# Changes to a minibinder against a Fic family protein

The binder covered a mostly helical surface of a Fic family protein from Gammaproteobacteria, where aromatic and aliphatic side chains lay among lysines and polar groups. All structures and binding outcomes here were computed, and none was measured in an experiment.

Target sequence: MPYVYLSEAEITQINRSVGGVTTINAGGLTAAAQGPAAGFAGVDLRPTLADKAATLIIEISQGHPFNDANKRTATEALDQFIKKNRGGRGIIGGKHKAIYVVNQCADQHPALTINNGKLVPALTKLIPAAQPGEPA

Starting 81-residue binder: MKRVILDPSDFKDASEQFDAGMEVLDDVDDDNAVLMLAEDEDENGERTVDFVIFEDEDSEEYKKFVKENPEFVEKVKKQSA

Predicted starting complex, target first:
């Protein structure tokens, strides 16, 4: 089941739509676009949609690719990434449910940054269950 | 209007506080709900998390809160950027 990823252009367009103006860290933008698909020796380093989503929002909210609205960009990017992989179904209960998780991630909350121990479970609660033909 | 304040003194650690915050969100059933989220950090780096939740942006309570609490609303906007 192939995953569908956001491109650099899509992430940039999201930033502009939520109030951003310029890209200030091109490396951070590349990391956000490519990090979710990262692999080593044929092994997917982010084996679930929740693991990939965690990487996506870490790279945007902490990597700070944009001059402004990085948290809002991370929230919207999360919703669009989920929709691309869940038949158009996004964050369970709406985007506002993700604001707390994104804000805590951006602030490098110890439970979320040190060993990723609570971030993936938190995101799993927000991601609709996979239907047949959708990736894990 | 629902308001929940997560005071760091009420939790064993930051991990327990995070779980409490996720429980606040689990209790919000309405997709149209409006969430205001603000944080304050004390001298020791410990954070107070303040959730203010309204049924929707057209509610009387929401409009009144925005009018009466301009500094809080501005903080929420700055912290959400």
């Amino acid at each position: 089941m192939p995953y569908v990823y956001l491109s650099e252009a899509e992430i940039t367009q999201i930033n502009r739509s939520v109030g951003g103006v310029t890209t200030i860290n091109a490396g951070g933008l590349t990391a956000a676009a490519q990090g979710p698909a990262a692999g080593f020796a044929g092994v997917d380093l982010r084996p679930t949609l929740a693991d990939k989503a965690a990487t996506l929002i870490i790279e945007i909210s902490q990597g700070h690719p944009f001059n402004d609205a990085n948290k809002r960009t991370a929230t919207e990017a999360l919703d669009q990434f989920i929709k691309k992989n869940r038949g158009g179904r996004g964050i369970i209960g709406g985007k506002h449910k993700a604001i707390y998780v994104v804000n805590q991630c951006a602030d490098q909350h110890p439970a979320l940054t040190i060993n990723n121990g609570k971030l993936v479970p938190a995101l799993t609660k927000l991601i609709p269950a996979a239907q047949p033909g959708e990736p894990a | 209007m629902k308001r929940v304040i997560l005071d760091p003194s009420d939790f064993k650690d930051a991990s327990e506080q995070f779980d409490a915050g996720m429980e606040v969100l689990d209790d919000v059933d309405d997709d149209n709900a409006v969430l205001m989220l603000a944080e304050d950090e004390d001298e020791n780096g410990e954070r107070t998390v303040d959730f203010v939740i309204f049924e929707d942006e057209d509610s009387e309570e929401y409009k009144k809160f925005v009018k009466e609490n301009p500094e809080f609303v501005e903080k929420v906007k700055k912290q959400s950027a």

At the start, the binder's first helix laid F18, M22 and L25 against target Y100 and its neighbours. Binder strands covered the adjoining surface, and the end of the third helix reached target K71 and R72. Every change below was to the binder, and its contact partners belonged to the target.

## Step 1: Q79->F/A81->V

Q79, in the third helix, made a backbone hydrogen bond to K71, and terminal A81 grazed the stretch from D68 to R72. The variant was predicted to associate less readily than the starting design and was dropped. F79 kept the bond and packed on N103, while V81 bonded to the K71 backbone. Binder L37 lost its packing on N103, so the phenylalanine may only have displaced an existing contact.

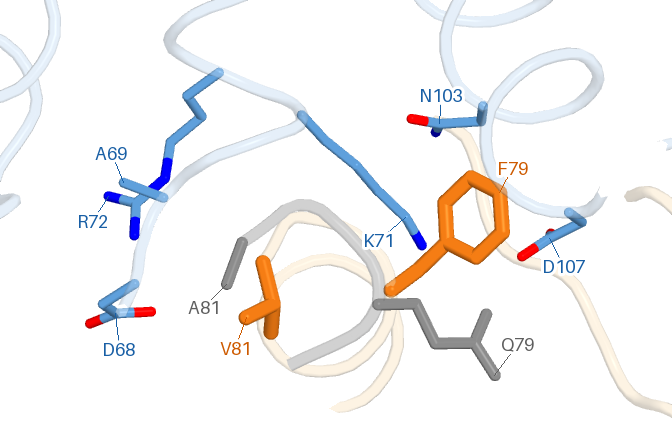
Q79->F/A81->V near target K71, R72 and N103, with old side chains gray, new ones orange and target residues blue. Only one of the repeated predictions is pictured each time, with dashes for its possible hydrogen bonds; the description keeps to bonds found in a majority of the models.

## Step 2: Q17->H/D50->E/S80->N

Q17, in the first helix, grazed Y100; D50, in the third strand, had no steady partner; and S80, in the third helix, hydrogen-bonded to R72. With these changes the predicted complex was tighter, and they were kept. H17 hydrogen-bonded to H109 and N80 to N103, while E50 made no lasting contact. The new polar pairings plausibly helped, though neither was tested alone.

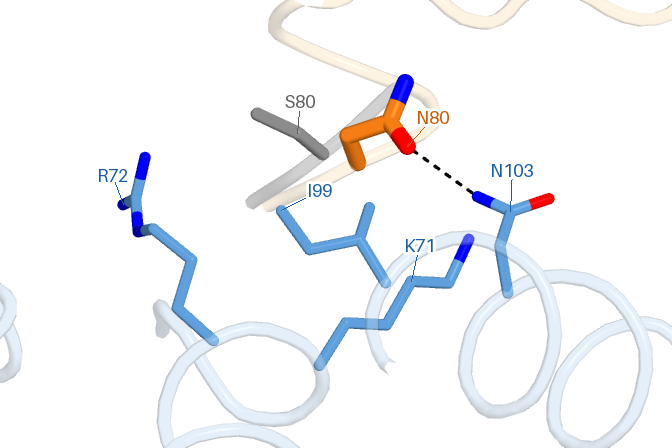
S80->N beside target K71, R72, I99 and N103.

## Step 3: K2->I/D40->E

Neither K2, in the first strand, nor D40, in a loop, touched the target steadily. Predicted binding improved, and both changes were carried forward. The new residues also lacked steady contacts, although binder D30 now packed on G94 and bonded to its backbone. Any benefit was probably indirect, perhaps through the binder's own fold.

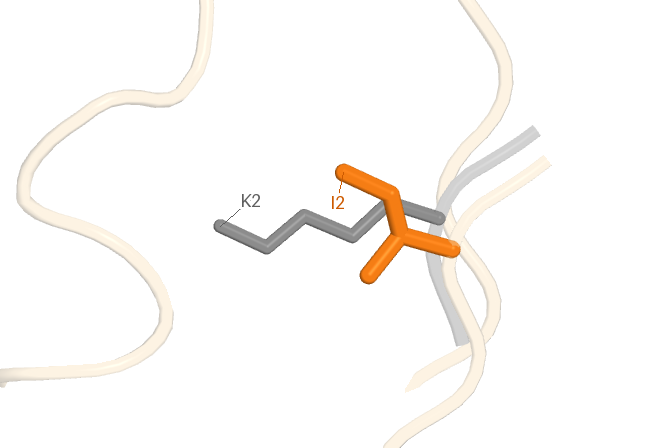
K2->I, with no target residue close enough to draw.

## Step 4: L25->Y/A81->E

L25, in the first helix, packed on H96, K97 and Y100, and A81 bonded backbone to backbone with K71. Set against the best design so far, the variant showed far inferior predicted binding and was discarded. Y25 reached I99 as well, but binder D26 lost its salt bridge to K97, and E81 sat near the like-charged D68. Crowding by the ring and repulsion at the terminus could both have contributed.

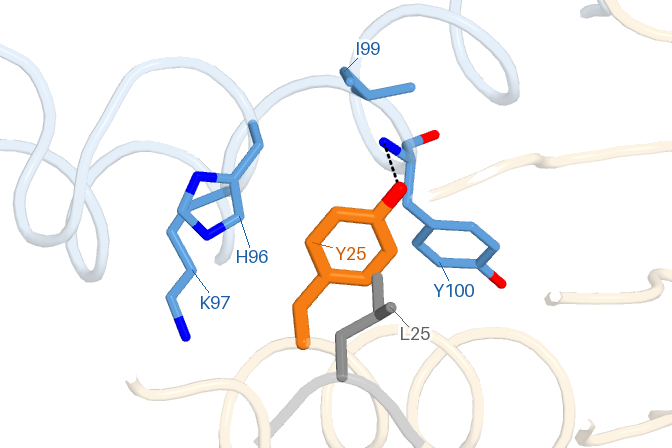
L25->Y among target H96, K97, I99 and Y100.

## Step 5: E39->S/V49->I

Loop residue E39 hydrogen-bonded to Q104 but lay against the negatively charged D107. V49, in the third strand, brushed Y100 and Q104. The variant was predicted to associate more readily and became the best design so far. S39 had no steady partner and I49 made only glancing contact, while binder F18 gained packing on H109, and N32 and V34 engaged H96. Removing an acid beside D107 may have been worth more than the lost hydrogen bond.

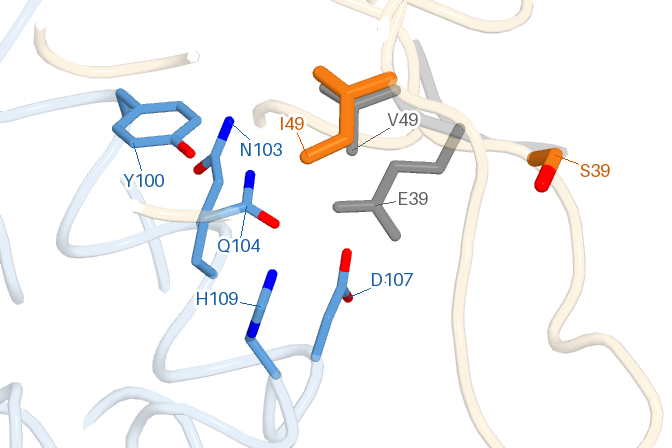
E39->S/V49->I near target Y100, Q104, D107 and H109.

## Step 6: R47->H/I49->T

Loop residue R47 packed on D107, and I49 skimmed Y100, Q104 and H109. The modelled complex was weaker, so the changes were dropped. H47 scarcely reached D107, T49 stayed marginal, and binder F18 lost its packing on H109. Shorter and mostly neutral, histidine probably complemented the aspartate less well than arginine had.

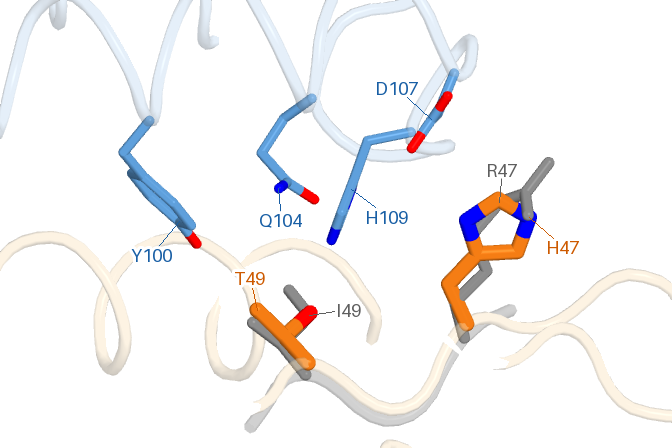
R47->H/I49->T facing target Y100, Q104, D107 and H109.

## Step 7: D30->W/A38->K

Loop residue D30 packed on K95 and hydrogen-bonded with it, and A38, in the second strand, grazed D107. Binding was predicted to be impaired, and the pair was rejected. Neither new residue held a steady contact, and binder V28, N32 and V34 lost their contacts with H96. The small, polar aspartate may have seated this loop in a way tryptophan could not.

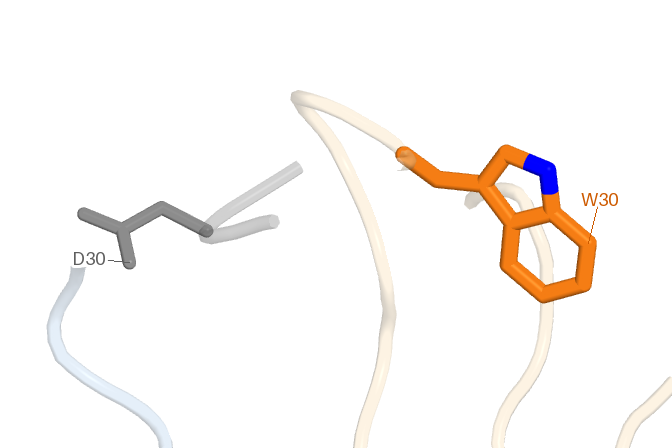
D30->W, with the old binder laid onto the new pose and no target residue close enough to draw.

## Step 8: A14->Y/L25->N/V34->A

A14, in the first helix, packed on P110 and A111; L25 lay on H96, K97 and Y100; and V34, in the second strand, rested on H96. Computed binding was far inferior to that of the best design so far, which stayed in place. Y14 bonded to Q104 and packed around H109, as binder H17 and F18 lost their H109 contacts. N25 engaged only K97, and A34 left H96. The tyrosine may have crowded its neighbours while the smaller residues surrendered nonpolar packing.

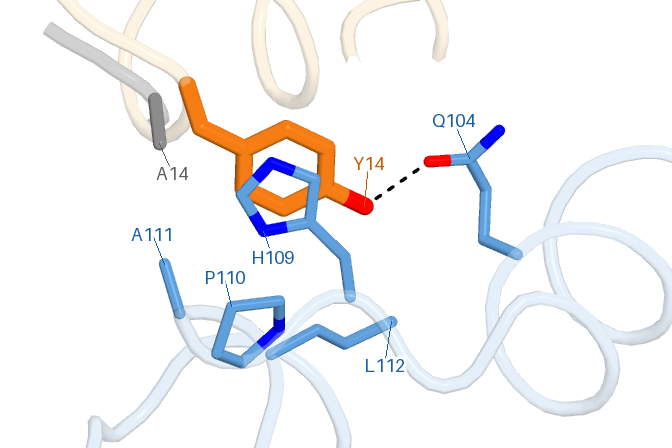
A14->Y beside target Q104, H109, P110, A111 and L112.

## Step 9: R47->E/A81->R

R47 rested on D107, and A81 held its backbone bond to K71. The variant was predicted to associate less readily and was set aside. R81 formed a salt bridge with D68, but E47 brought a negative charge close to D107. That repulsion may have outweighed the new bridge.

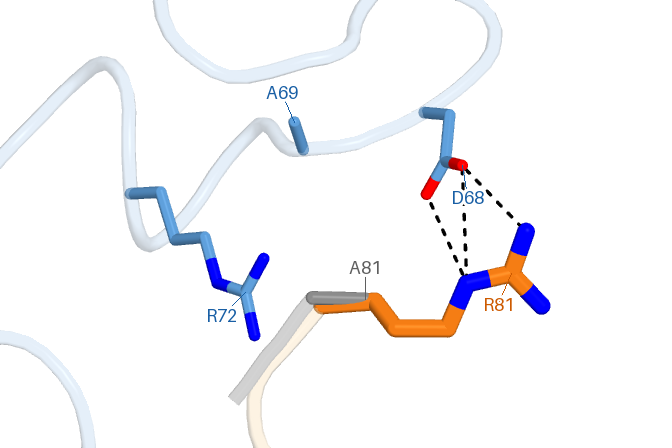
A81->R near target D68, A69 and R72.

## Step 10: L25->H/Q79->E/N80->L

L25 packed on H96, K97 and Y100, Q79 bonded through its backbone to K71, and N80 bonded to R72 and N103. The predicted complex was much weaker, and nothing was kept. H25 traded packing on H96 for a bond to its backbone, E79 bonded to N103 but approached D107, and L80 made only faint contact. Lost packing, charge repulsion and the missing asparagine bonds were all plausible costs.

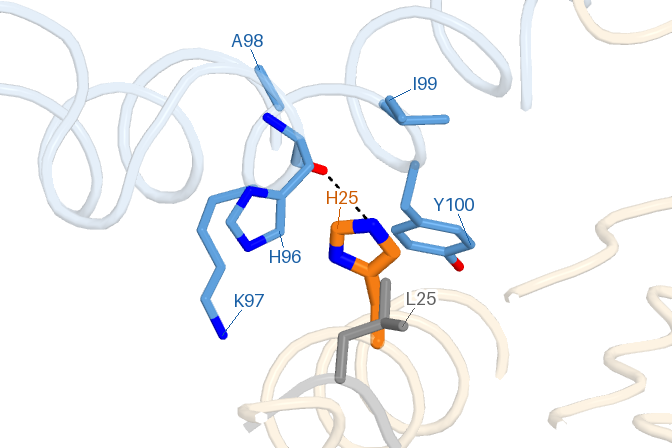
L25->H against target H96, K97, A98, I99 and Y100.

## Step 11: F18->I/D30->W

F18, in the first helix, packed among Y100, Q104, H109, A111, L112 and A122, while D30 held K95. Predicted binding was severely impaired, and the variant was discarded. I18 kept most of those neighbours but lost A122 and touched K118; W30 left K95 for H96. Since the same tryptophan had accompanied a smaller loss in step 7, isoleucine probably filled this site less well than the aromatic ring.

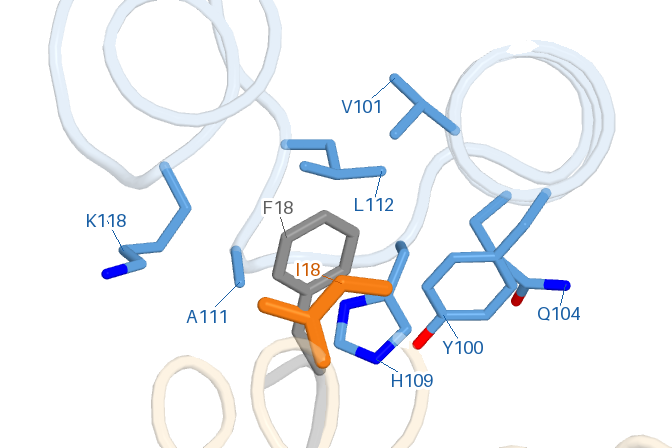
F18->I among target Y100, Q104, H109, A111, L112 and K118.

## Step 12: N44->D/A81->S

Loop residue N44 had no steady partner, and A81 bonded to the K71 backbone. In predicted binding the variant was about level with the best design so far, and it was not adopted. D44 made no lasting contact and S81 preserved the backbone bond, which suggested that a small terminal residue sufficed.

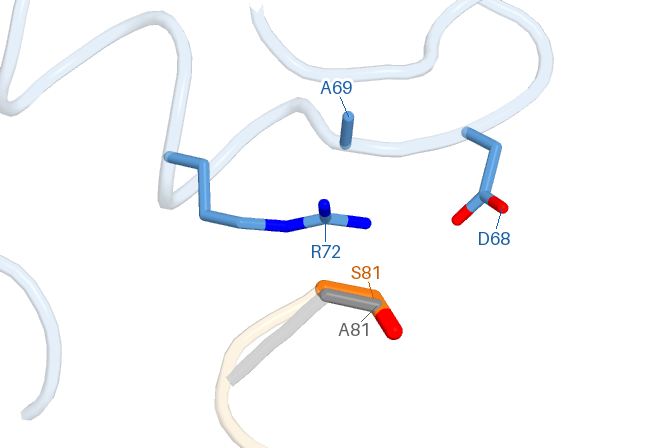
A81->S near target D68, A69 and R72.

## Step 13: S15->Y/H17->V/D30->E

In the first helix, S15 hydrogen-bonded to K118 and H17 to H109, while D30 engaged K95. The variant was predicted to associate far less readily and was dropped. Y15 packed on A111 and K118 without the bond, and V17 merely brushed Y100. E30 still bonded to the K95 backbone but packed on G94. Losing the helix's polar anchors was a likely cost.

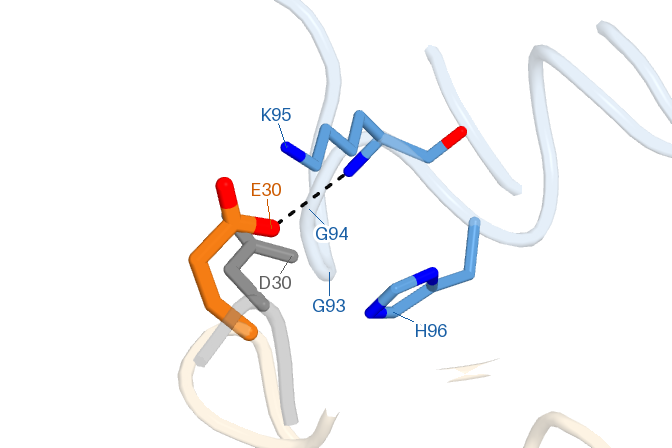
D30->E beside target G93, G94, K95 and H96.

## Step 14: L25->M/R47->D

L25 lay on H96, K97 and Y100, and R47 on D107. With these changes the modelled complex was weaker, and neither was retained. M25 kept the leucine's partners, whereas D47 placed a like charge beside D107. As in step 9, an acid at position 47 was the likelier cause.

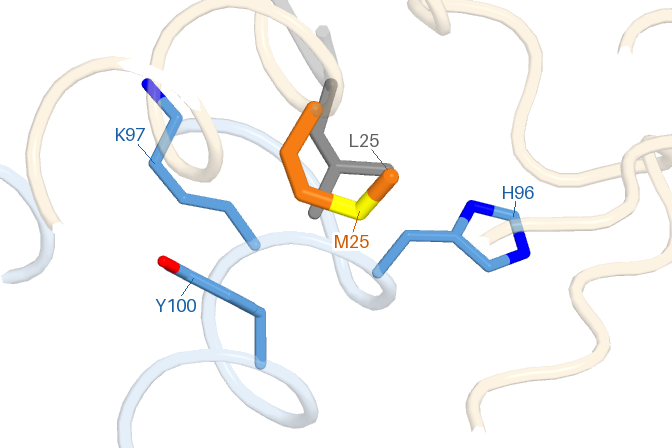
L25->M against target H96, K97 and Y100.

## Step 15: A14->P/Q79->N

A14 packed on P110 and A111, and Q79 made its backbone bond to K71. Predicted binding was essentially unchanged, so the best design so far stood. P14 and N79 reproduced those contacts. Compact proline apparently fitted where tyrosine may have been too bulky.

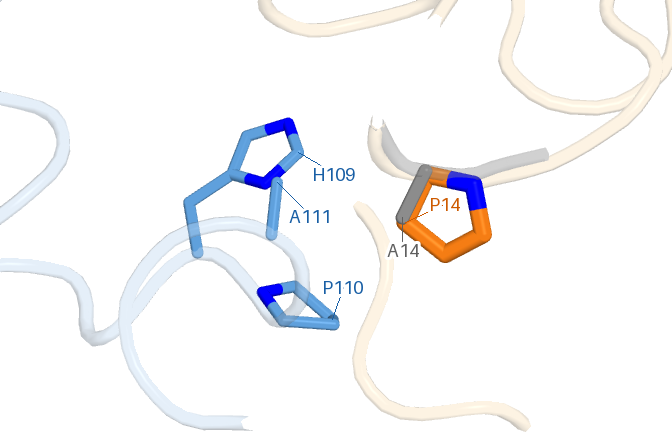
A14->P beside target H109, P110 and A111.

## Step 16: D19->L/L25->R/R47->F

D19, in the first helix, formed a salt bridge with K118; L25 packed on H96, K97 and Y100; and R47 met D107. Against the best design so far, predicted binding was far inferior, and the variant was rejected. The complex could not be modelled reliably, so its contacts were unknown. Removing charged partners for K118 and D107 while introducing arginine near K97 could have spoiled the electrostatic match.

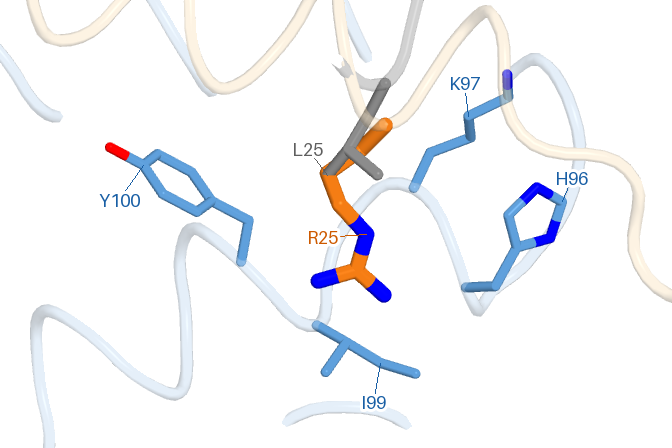
L25->R near target H96, K97, I99 and Y100.

## Step 17: L25->M/Q79->K

L25 again started on H96, K97 and Y100, with Q79 bonded to K71. The variant was predicted to associate about as readily as the best design so far and was not taken up. M25 preserved the packing. K79 kept the backbone bond and formed a salt bridge with D107, but lay near the positive K71, so these effects may have cancelled. Methionine's apparent tolerance here pointed further to D47 as the liability in step 14.

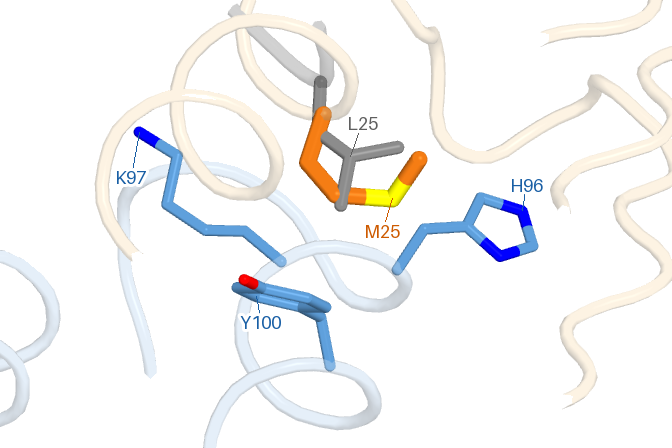
L25->M among target H96, K97 and Y100.

## Step 18: S15->D/M22->Q/L25->Q

S15 bonded to K118; M22, in the first helix, packed on K97, Y100 and V101; and L25 covered H96, K97 and Y100. The predicted complex was weaker, and the changes were dropped. D15 touched K118 without a salt bridge, Q22 retained only Y100, and Q25 gained bonds to the target backbone but stopped packing on H96. Polar amides were probably poor substitutes on this hydrophobic patch.

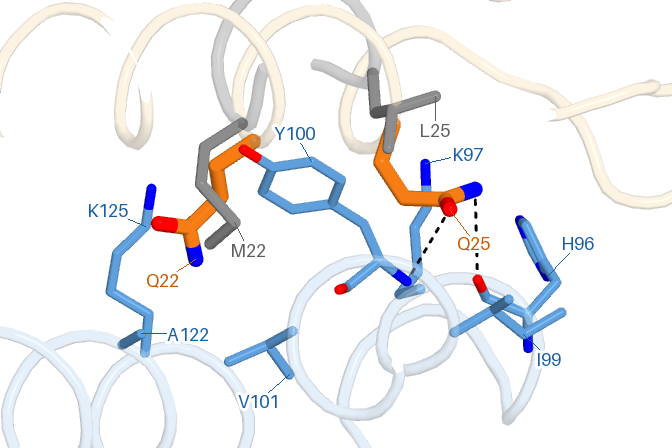
M22->Q/L25->Q near target H96, K97, Y100, V101 and A122.

## The best design and what the target favored

The overall best came from step 5 and carried K2->I/Q17->H/E39->S/D40->E/V49->I/D50->E/S80->N. Its predicted binding was far better than that of the starting design, and its interface was modelled with confidence.

Final sequence: MIRVILDPSDFKDASEHFDAGMEVLDDVDDDNAVLMLASEEDENGERTIEFVIFEDEDSEEYKKFVKENPEFVEKVKKQNA

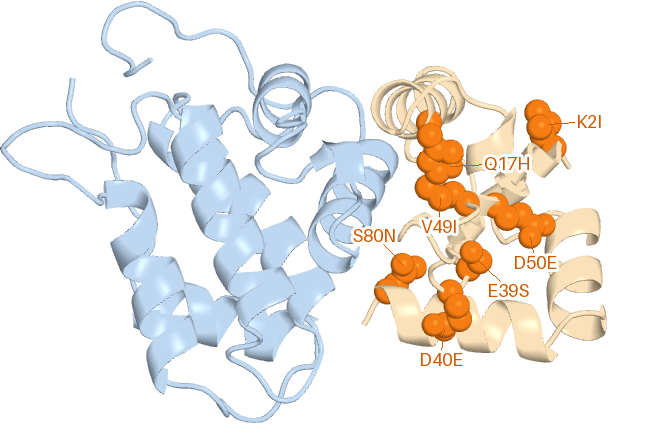
The whole final complex, with the target pale blue, the binder pale orange and side chains that differ from the start as orange spheres.

The predictions favored a hydrophobic core around target Y100: an aromatic ring at binder position 18, methionine at 22, and leucine or methionine at 25, supported by M36 and F51, with V28 and V34 on target H96. Binder position 14 suited a compact residue.

Around that core they favored polar partners: binder S15 and D19 for target K118, H17 for H109, D26 for K97, D30 for K95, and N80 for N103. Near target D107, they preferred arginine at binder position 47 and no acid at 39. Binder positions 79 and 81 bonded to target K71 through their backbones and tolerated some substitution.

Because changes came in groups, individual effects remained inferences. On that basis, the predictions argued against acids near target D107 or D68, bulky rings at binder positions 14, 15 or 30, and polar or aromatic residues at 25.